# Designing a nanobody against RaiA

The chosen site on RaiA, a ribosome-associated translation inhibitor from the Parcubacteria group, posed a mixed chemical problem. A loop offered polar side chains and backbone groups needing hydrogen-bond partners, while the neighboring helices and strands presented greasy patches edged with lysines. A nanobody had to cover the hydrophobic surface without stranding the polar groups.

Target sequence: MNINIKATNIELTPQIKDYVNEKISCLDRYFNNIIEARVEIGVDSKHHQKGEIFFCEANIKVPGKILRIRKGAKKLLKAIDKTKDHGKVVLRRHKEKIQGRPSKENQKAEERMEEIENEE

Starting nanobody: QVQLQESGGGLVQAGGSLRLSCAASRSIFRSNAMNWYRQPPGMQRELVATITRSGTTNYADSVKGRFTISRDRARNTVYLQMNSLKPEDTGVYYCNALKIGPDLANEYRYWGQGTQVTVSS

The two are predicted to dock like this:
Amino acid sequence: MNINIKATNIELTPQIKDYVNEKISCLDRYFNNIIEARVEIGVDSKHHQKGEIFFCEANIKVPGKILRIRKGAKKLLKAIDKTKDHGKVVLRRHKEKIQGRPSKENQKAEERMEEIENEE
Amino acid sequence: QVQLQESGGGLVQAGGSLRLSCAASRSIFRSNAMNWYRQPPGMQRELVATITRSGTTNYADSVKGRFTISRDRARNTVYLQMNSLKPEDTGVYYCNALKIGPDLANEYRYWGQGTQVTVSS
Repeated sequence: MNINIKATNIELTPQIKDYVNEKISCLDRYFNNIIEARVEIGVDSKHHQKGEIFFCEANIKVPGKILRIRKGAKKLLKAIDKTKDHGKVVLRRHKEKIQGRPSKENQKAEERMEEIENEE
Repeated sequence: QVQLQESGGGLVQAGGSLRLSCAASRSIFRSNAMNWYRQPPGMQRELVATITRSGTTNYADSVKGRFTISRDRARNTVYLQMNSLKPEDTGVYYCNALKIGPDLANEYRYWGQGTQVTVSS
């Protein structure tokens, strides 16, 4: 997939680029047709309780939809990790939806299974 | 050892202008994006403006069109030109740099001592 990275309120270094590319490219394992990921990372200007907080936002383009994930953390590395981990969940859910899994009841069951996956 | 030093604050009437300066050590200035923060009375510190080494800028919505961040590489100095000042702009203004370590696990934050800006109605 194509990965486009924007930094906001921080300097975008090669090390940050490499980490984002490494983590976000892993999402190909969970969905075959990811067209692109637009990733924004940085410091949130509207923070909040104890000073600066890092954020990572991924807009993952798949056929017919853009899946948006945004996570904050006290560390930039953790914000990126949390975004990748949630991207896995969102992409699995979307894959199951388009493979013909029936009904809203199945969708509610999948939401509950997100809690179970955290145990692995 | 002073790594960031702000100056240029003061008392000004609403509608007026001030220019803040931040003198930075060469290593901090040349290695990082530079930021201005402000802390209004009784409120948390908030990010106002950022300039990267390449000159890319970003502003808080509350100051867009009124404030301009700039840098002078020869003097290792960052400026904040504040125009059309409002009483809501009152606060302590801080110069800041944030370095993300190469392992992405450590952050280094550099703060100046702050300069008071007071905007009277």

All structures and outcomes here were predicted by computer, and none was measured experimentally. Each round applied replacements to the baseline, the best design up to that point. Residues are numbered sequentially along each chain, not by an antibody scheme.

## CDR3 against the helices and Phe54

Round 1 changed the binder's Leu104 to Phe. The leucine had nestled among the target's Gln15, Ile16, Tyr19 and Leu77. The replacement was predicted to make the binder far less potent than the baseline. No reliable binding mode emerged, suggesting that this hydrophobic niche could not accommodate a larger, flat ring.

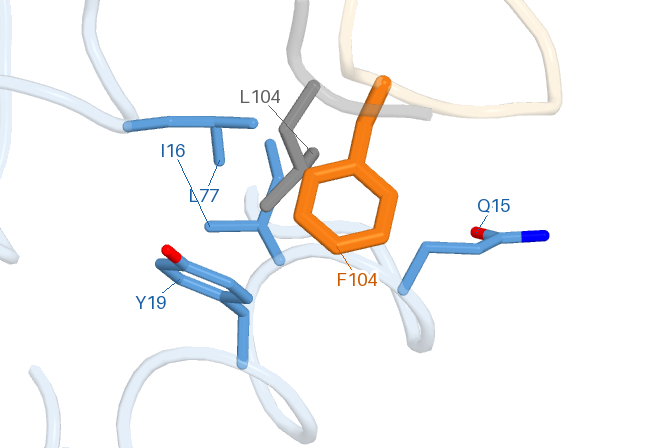
Leu104 to Phe near the target's Gln15, Ile16, Tyr19 and Leu77, with the old side chain gray, the new one orange and target residues blue. The close-ups each come from a single predicted structure, whose polar contacts are dashed; some don't hold up in repeat predictions, and the text doesn't count them.

Round 2 combined the binder replacements Asn35 to Thr, Leu98 to Asp and Asn106 to Gln. Asn35 had grazed the target's Asn9, Leu98 had rested on its Phe54, and Asn106 had no regular partner. The modelled interface was far worse, and the variant could not be placed with confidence. A carboxylate against an aromatic face was a plausible liability, though its effect was not isolated.

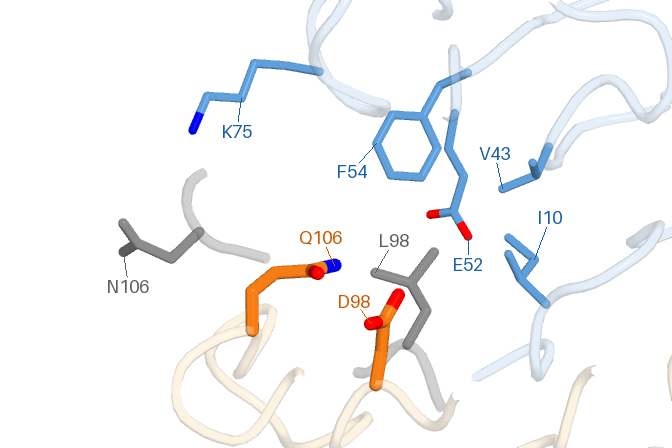
Leu98 to Asp and Asn106 to Gln, overlaid on the earlier pose, with the target's Ile10, Val43, Glu52, Phe54 and Lys75.

Round 3 changed the binder's Glu107 to Tyr. The glutamate had lain against the target's Phe54 and Lys75, forming a salt bridge with the latter. Predicted binding was higher, and this became the baseline. Tyrosine gave up the salt bridge but kept both neighbors, reached the target's Leu76 and hydrogen-bonded to its Leu77 backbone, which may have more than compensated.

Contacts also changed elsewhere. The binder's Asn32 took over from Arg53 in bonding to the target's Glu11 backbone, binder Thr52 replaced Ala33 against target Ile10, and binder Leu104 lost target Tyr19.

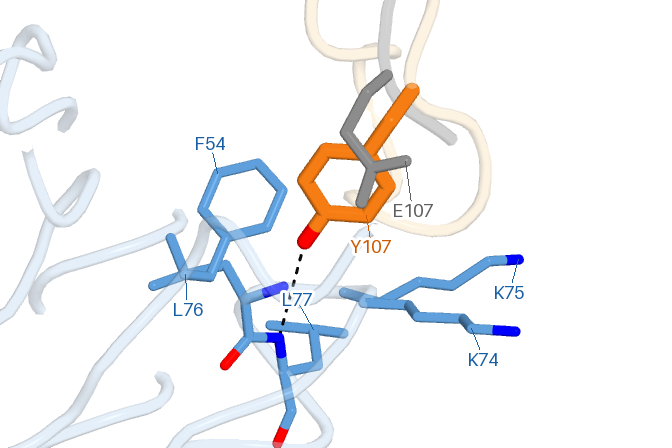
Glu107 to Tyr beside the target's Phe54, Lys74, Lys75, Leu76 and Leu77.

Round 4 changed the binder's Ala33 to Tyr, Arg53 to Asn and Tyr107 to Met. On the target, Ala33 had brushed Asn9 and Ile10, Arg53 had touched Glu11, and Tyr107 had covered Phe54, Lys75 and Leu76. Computed affinity declined sharply, and no dependable complex was found. Crowding at position 33 or loss of the tyrosine's hydrogen bond could each have contributed.

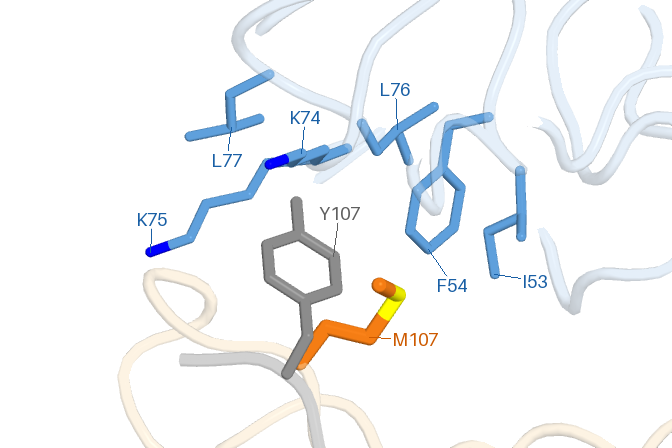
Tyr107 to Met, overlaid on the earlier pose, with the target's Ile53, Phe54 and Lys74 through Leu77.

## CDR2 beside Ile10

Round 5 changed the binder's Thr52 to Val. The threonine had touched the target's Ile10 and Glu11 and hydrogen-bonded to Glu11. The replacement stabilized the predicted complex and was carried forward. Valine kept both contacts without the bond. It has nearly threonine's shape, with a methyl for the hydroxyl, so better hydrophobic pairing with Ile10 was a likely explanation.

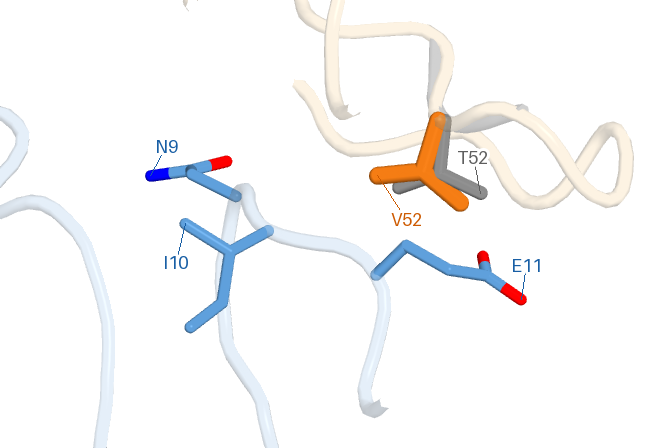
Thr52 to Val next to the target's Asn9, Ile10 and Glu11.

## CDR3 and its CDR1 and CDR2 neighbors

Round 6 changed the binder's Gly101 to Pro, Tyr107 to Glu and Tyr108 to Glu. Only Tyr107 had consistently met the target, contacting Phe54, Lys75 and Leu76 and bonding to the Leu76 and Leu77 backbone. The trio was predicted to make the binder more potent, and all three entered the baseline.

The restored Glu107 touched the target's Phe54 and Lys75 and bonded to its Leu76 backbone, while the binder's Leu104 regained target Tyr19. Pro101 and Glu108 made no lasting contacts. Proline may have stiffened CDR3, and added negative charge may have suited the nearby lysines, but no replacement could be credited individually.

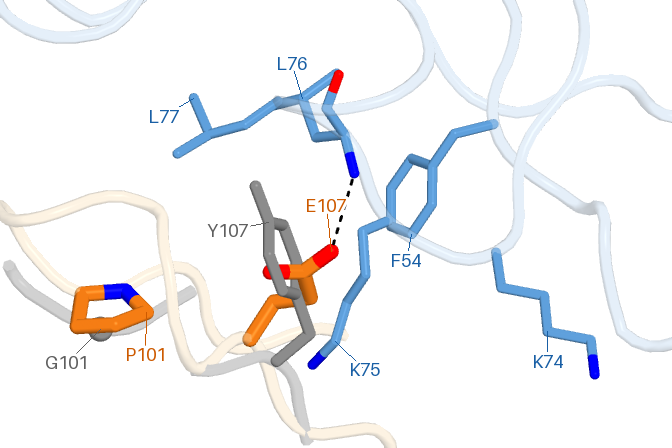
Tyr107 to Glu and Gly101 to Pro, with the target's Phe54 and Lys74 through Leu77.

Round 7 changed the binder's Asn32 to Pro, Leu104 to Gly and Glu107 to Pro. Asn32 had touched the target's Ile10 and Glu11 and bonded to the Glu11 backbone, Leu104 had filled the helical niche, and Glu107 had bonded to the target's Leu76 backbone. The predicted interface was far worse than the baseline's.

The nanobody shifted, and neither proline kept its predecessor's hydrogen bond. Pro32 met the target's Ile10 and Val43, Gly104 only skimmed the niche, and the binder's Thr50 lost its bond to target Asn9. Several anchors had probably failed together.

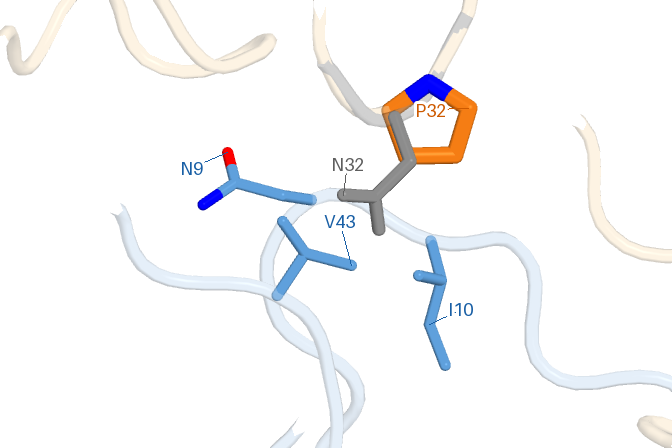
Asn32 to Pro, with the old binder laid onto the new pose, near the target's Asn9, Ile10 and Val43.

Round 8 changed the binder's Asn32 to Lys, Leu104 to Gly and Asn106 to Ser. The first two had held the target's Glu11 loop and helical niche respectively, while Asn106 had no stable contact. Modelled binding was much lower, with no trustworthy placement. Emptying the niche was again a suspect, as was losing the asparagine's amide at position 32.

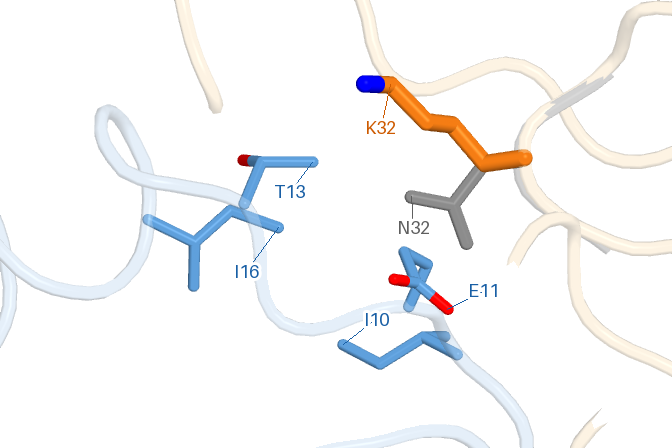
Asn32 to Lys, overlaid on the earlier pose, with the target's Ile10, Glu11, Thr13 and Ile16.

Round 9 changed the binder's Arg109, which had leaned on the target's Ile53, to His. Predicted affinity held roughly steady, and the baseline kept arginine. Histidine touched the target's Phe54 instead, apparently trading one contact for another of similar worth.

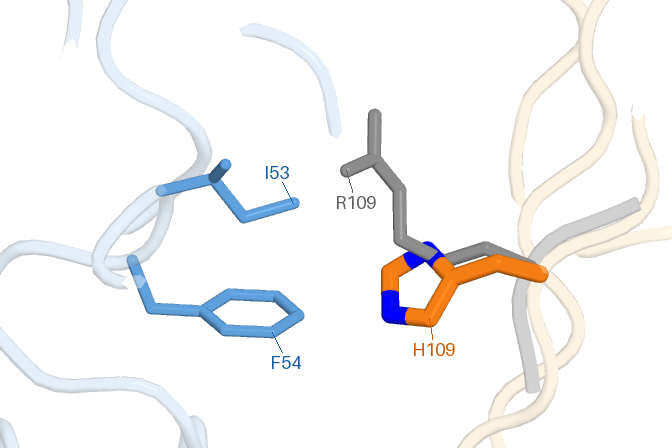
Arg109 to His beside the target's Ile53 and Phe54.

Round 10 changed the binder's Arg53 to Lys, Leu104 to Ile and Ala105 to Trp. Leu104 had occupied its niche, whereas Arg53 had only brushed the target's Glu11, and Ala105 its Lys75 and Leu77. The set strongly destabilized the computed complex, leaving no convincing binding mode. Isoleucine branches closer to the backbone than leucine and may have fitted poorly, or tryptophan may simply have been too large.

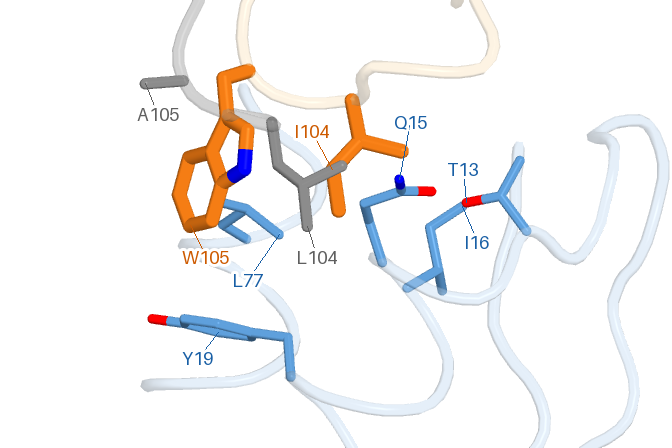
Leu104 to Ile and Ala105 to Trp, with the target's Thr13, Gln15, Ile16, Tyr19 and Leu77.

Round 11 changed the binder's Asn32, partner to the target's Ile10 and Glu11, to Ser. This was predicted to make the binder less potent. Serine made no consistent contact, probably being too short to reach the Glu11 backbone. The binder's Leu104 also lost target Tyr19, and new contacts elsewhere, including a salt bridge from binder Glu107 to target Lys75, evidently did not compensate.

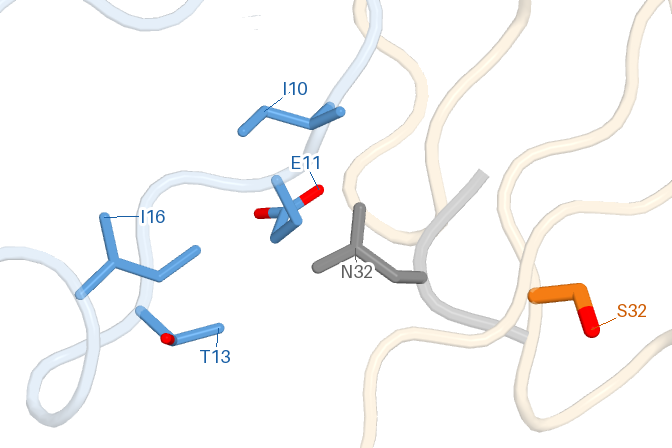
Asn32 to Ser near the target's Ile10, Glu11, Thr13 and Ile16.

Round 12 changed the binder's Asn106, which had no regular target partner, to Trp. The modelled interface was worse. The indole merely grazed the target's Lys75, and the binder's Glu107 gained target Leu76 while Leu104 lost target Tyr19. The added bulk may have nudged CDR3 while burying little surface.

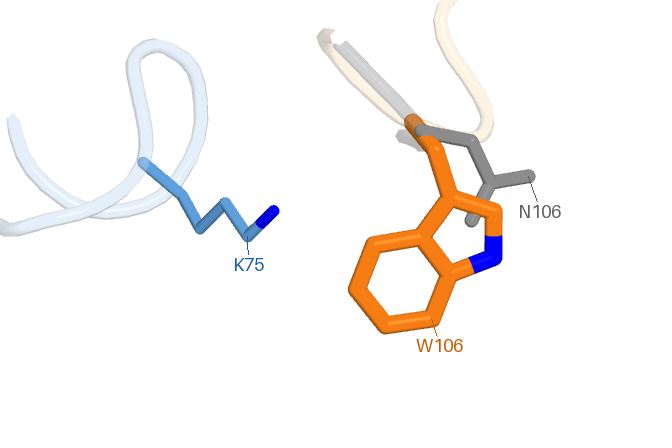
Asn106 to Trp beside the target's Lys75.

Round 13 changed the binder's Leu98 to Met, Asn106 to Phe and Glu107 to Tyr. Leu98 and Glu107 had shared the target's Phe54, with Glu107 also meeting its Lys75 and Leu76 backbone, and Asn106 had been free. Predicted binding was far lower.

Met98 touched the target's Val43 and Phe54, Phe106 found no partner, and Leu104 again lost target Tyr19. Tyr107 kept only target Lys75, with no hydrogen bond. Its earlier benefit therefore seemed to depend on the surrounding loop, though the three effects could not be separated.

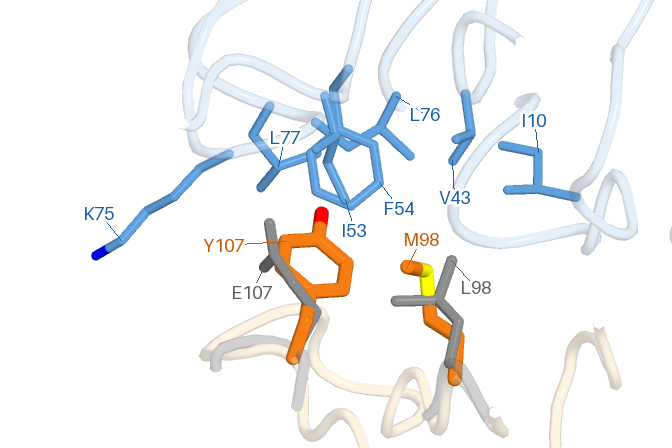
Glu107 to Tyr and Leu98 to Met, with the target's Ile10, Val43, Ile53, Phe54 and Lys75 through Leu77.

## CDR1 and CDR2 along the Asn9 to Glu11 loop

Round 14 changed the binder's Thr50, which had touched and hydrogen-bonded to the target's Asn9, to Leu. Computed affinity declined steeply. Leucine still touched Asn9 but could not bond to it, and the binder's Leu47 and Arg109 lost target Asn9 and Ile53 respectively. This spot likely needed a small polar side chain.

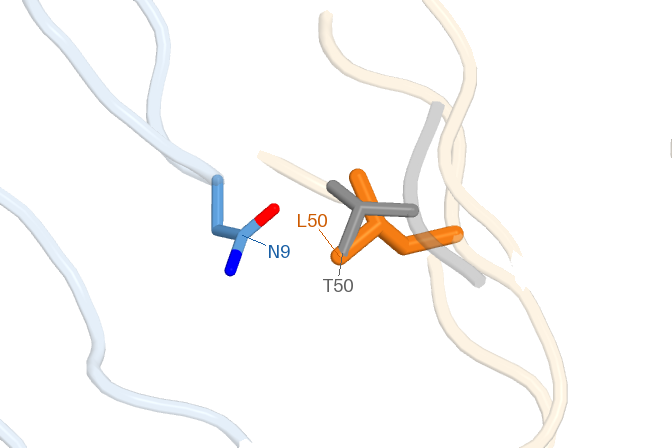
Thr50 to Leu next to the target's Asn9.

Round 15 changed the binder's Asn32, with its bond to the target's Glu11 backbone, to Ile. The replacement greatly destabilized the predicted complex. Isoleucine touched only the target's Ile10, and the bond from binder Thr50 to target Asn9 disappeared too. Hydrophobic contact was apparently a poor substitute for the amide.

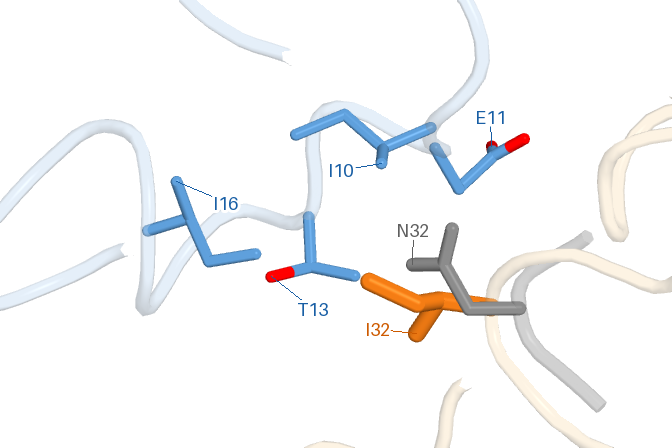
Asn32 to Ile near the target's Ile10, Glu11, Thr13 and Ile16.

Round 16 changed the binder's Asn32 to Arg, Thr50 to Arg and Arg53 to Ser. The old residues had, respectively, bonded to the target's Glu11 backbone, bonded to its Asn9 and grazed its Glu11. The variant was predicted to be far less potent, and its position on the target was unresolved. Two long, charged side chains probably could not reproduce the short polar contacts.

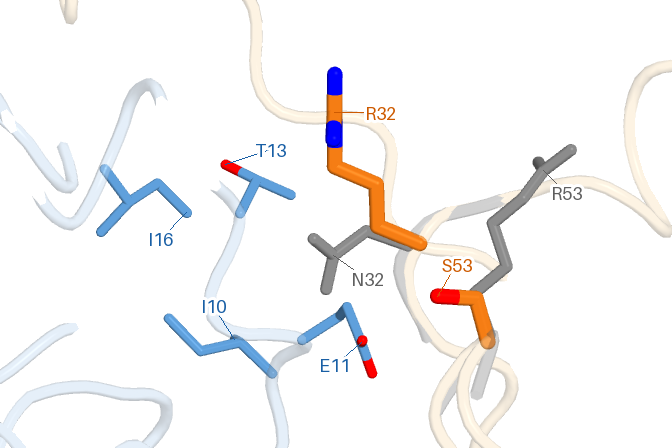
Asn32 to Arg and Arg53 to Ser, overlaid on the earlier pose, with the target's Ile10, Glu11, Thr13 and Ile16.

## The whole interface

The best design came from round 6. It differed from the start by Thr52 to Val, Gly101 to Pro and Tyr108 to Glu, position 107 having returned to glutamate. It was predicted to bind far better than the starting nanobody, with a confidently modelled interface.

Final nanobody: QVQLQESGGGLVQAGGSLRLSCAASRSIFRSNAMNWYRQPPGMQRELVATIVRSGTTNYADSVKGRFTISRDRARNTVYLQMNSLKPEDTGVYYCNALKIPPDLANEERYWGQGTQVTVSS

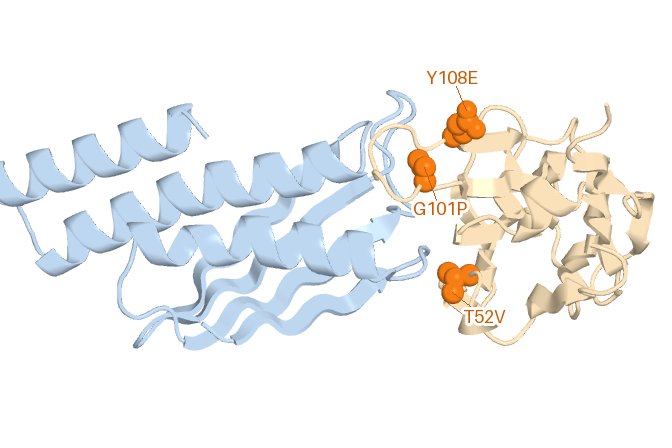
The final complex, with the target pale blue, the binder pale orange and side chains differing from the start as orange spheres.

Along the target's Asn9 to Glu11 loop, the predictions favored compact hydrogen-bonding partners: the binder's Thr50 and Asn58 for Asn9, and its Asn32 and Ser54 for Glu11. Hydrophobic support came from binder Val52 against target Ile10, and binder Leu47 against target Asn9 and Ser45.

In CDR3, they favored Leu104 in the niche formed by the target's Gln15, Ile16, Tyr19 and Leu77, with Leu98 against target Phe54. Binder position 107 suited glutamate or, in some contexts, tyrosine, lying along target Phe54 and Lys75 and bonding to the nearby backbone. Position 109 accepted arginine or histidine.

The predictions disfavored changing the size or shape of the binder's Leu104, making positions 32 or 50 hydrophobic, shortening Asn32, and adding aromatic bulk at position 106.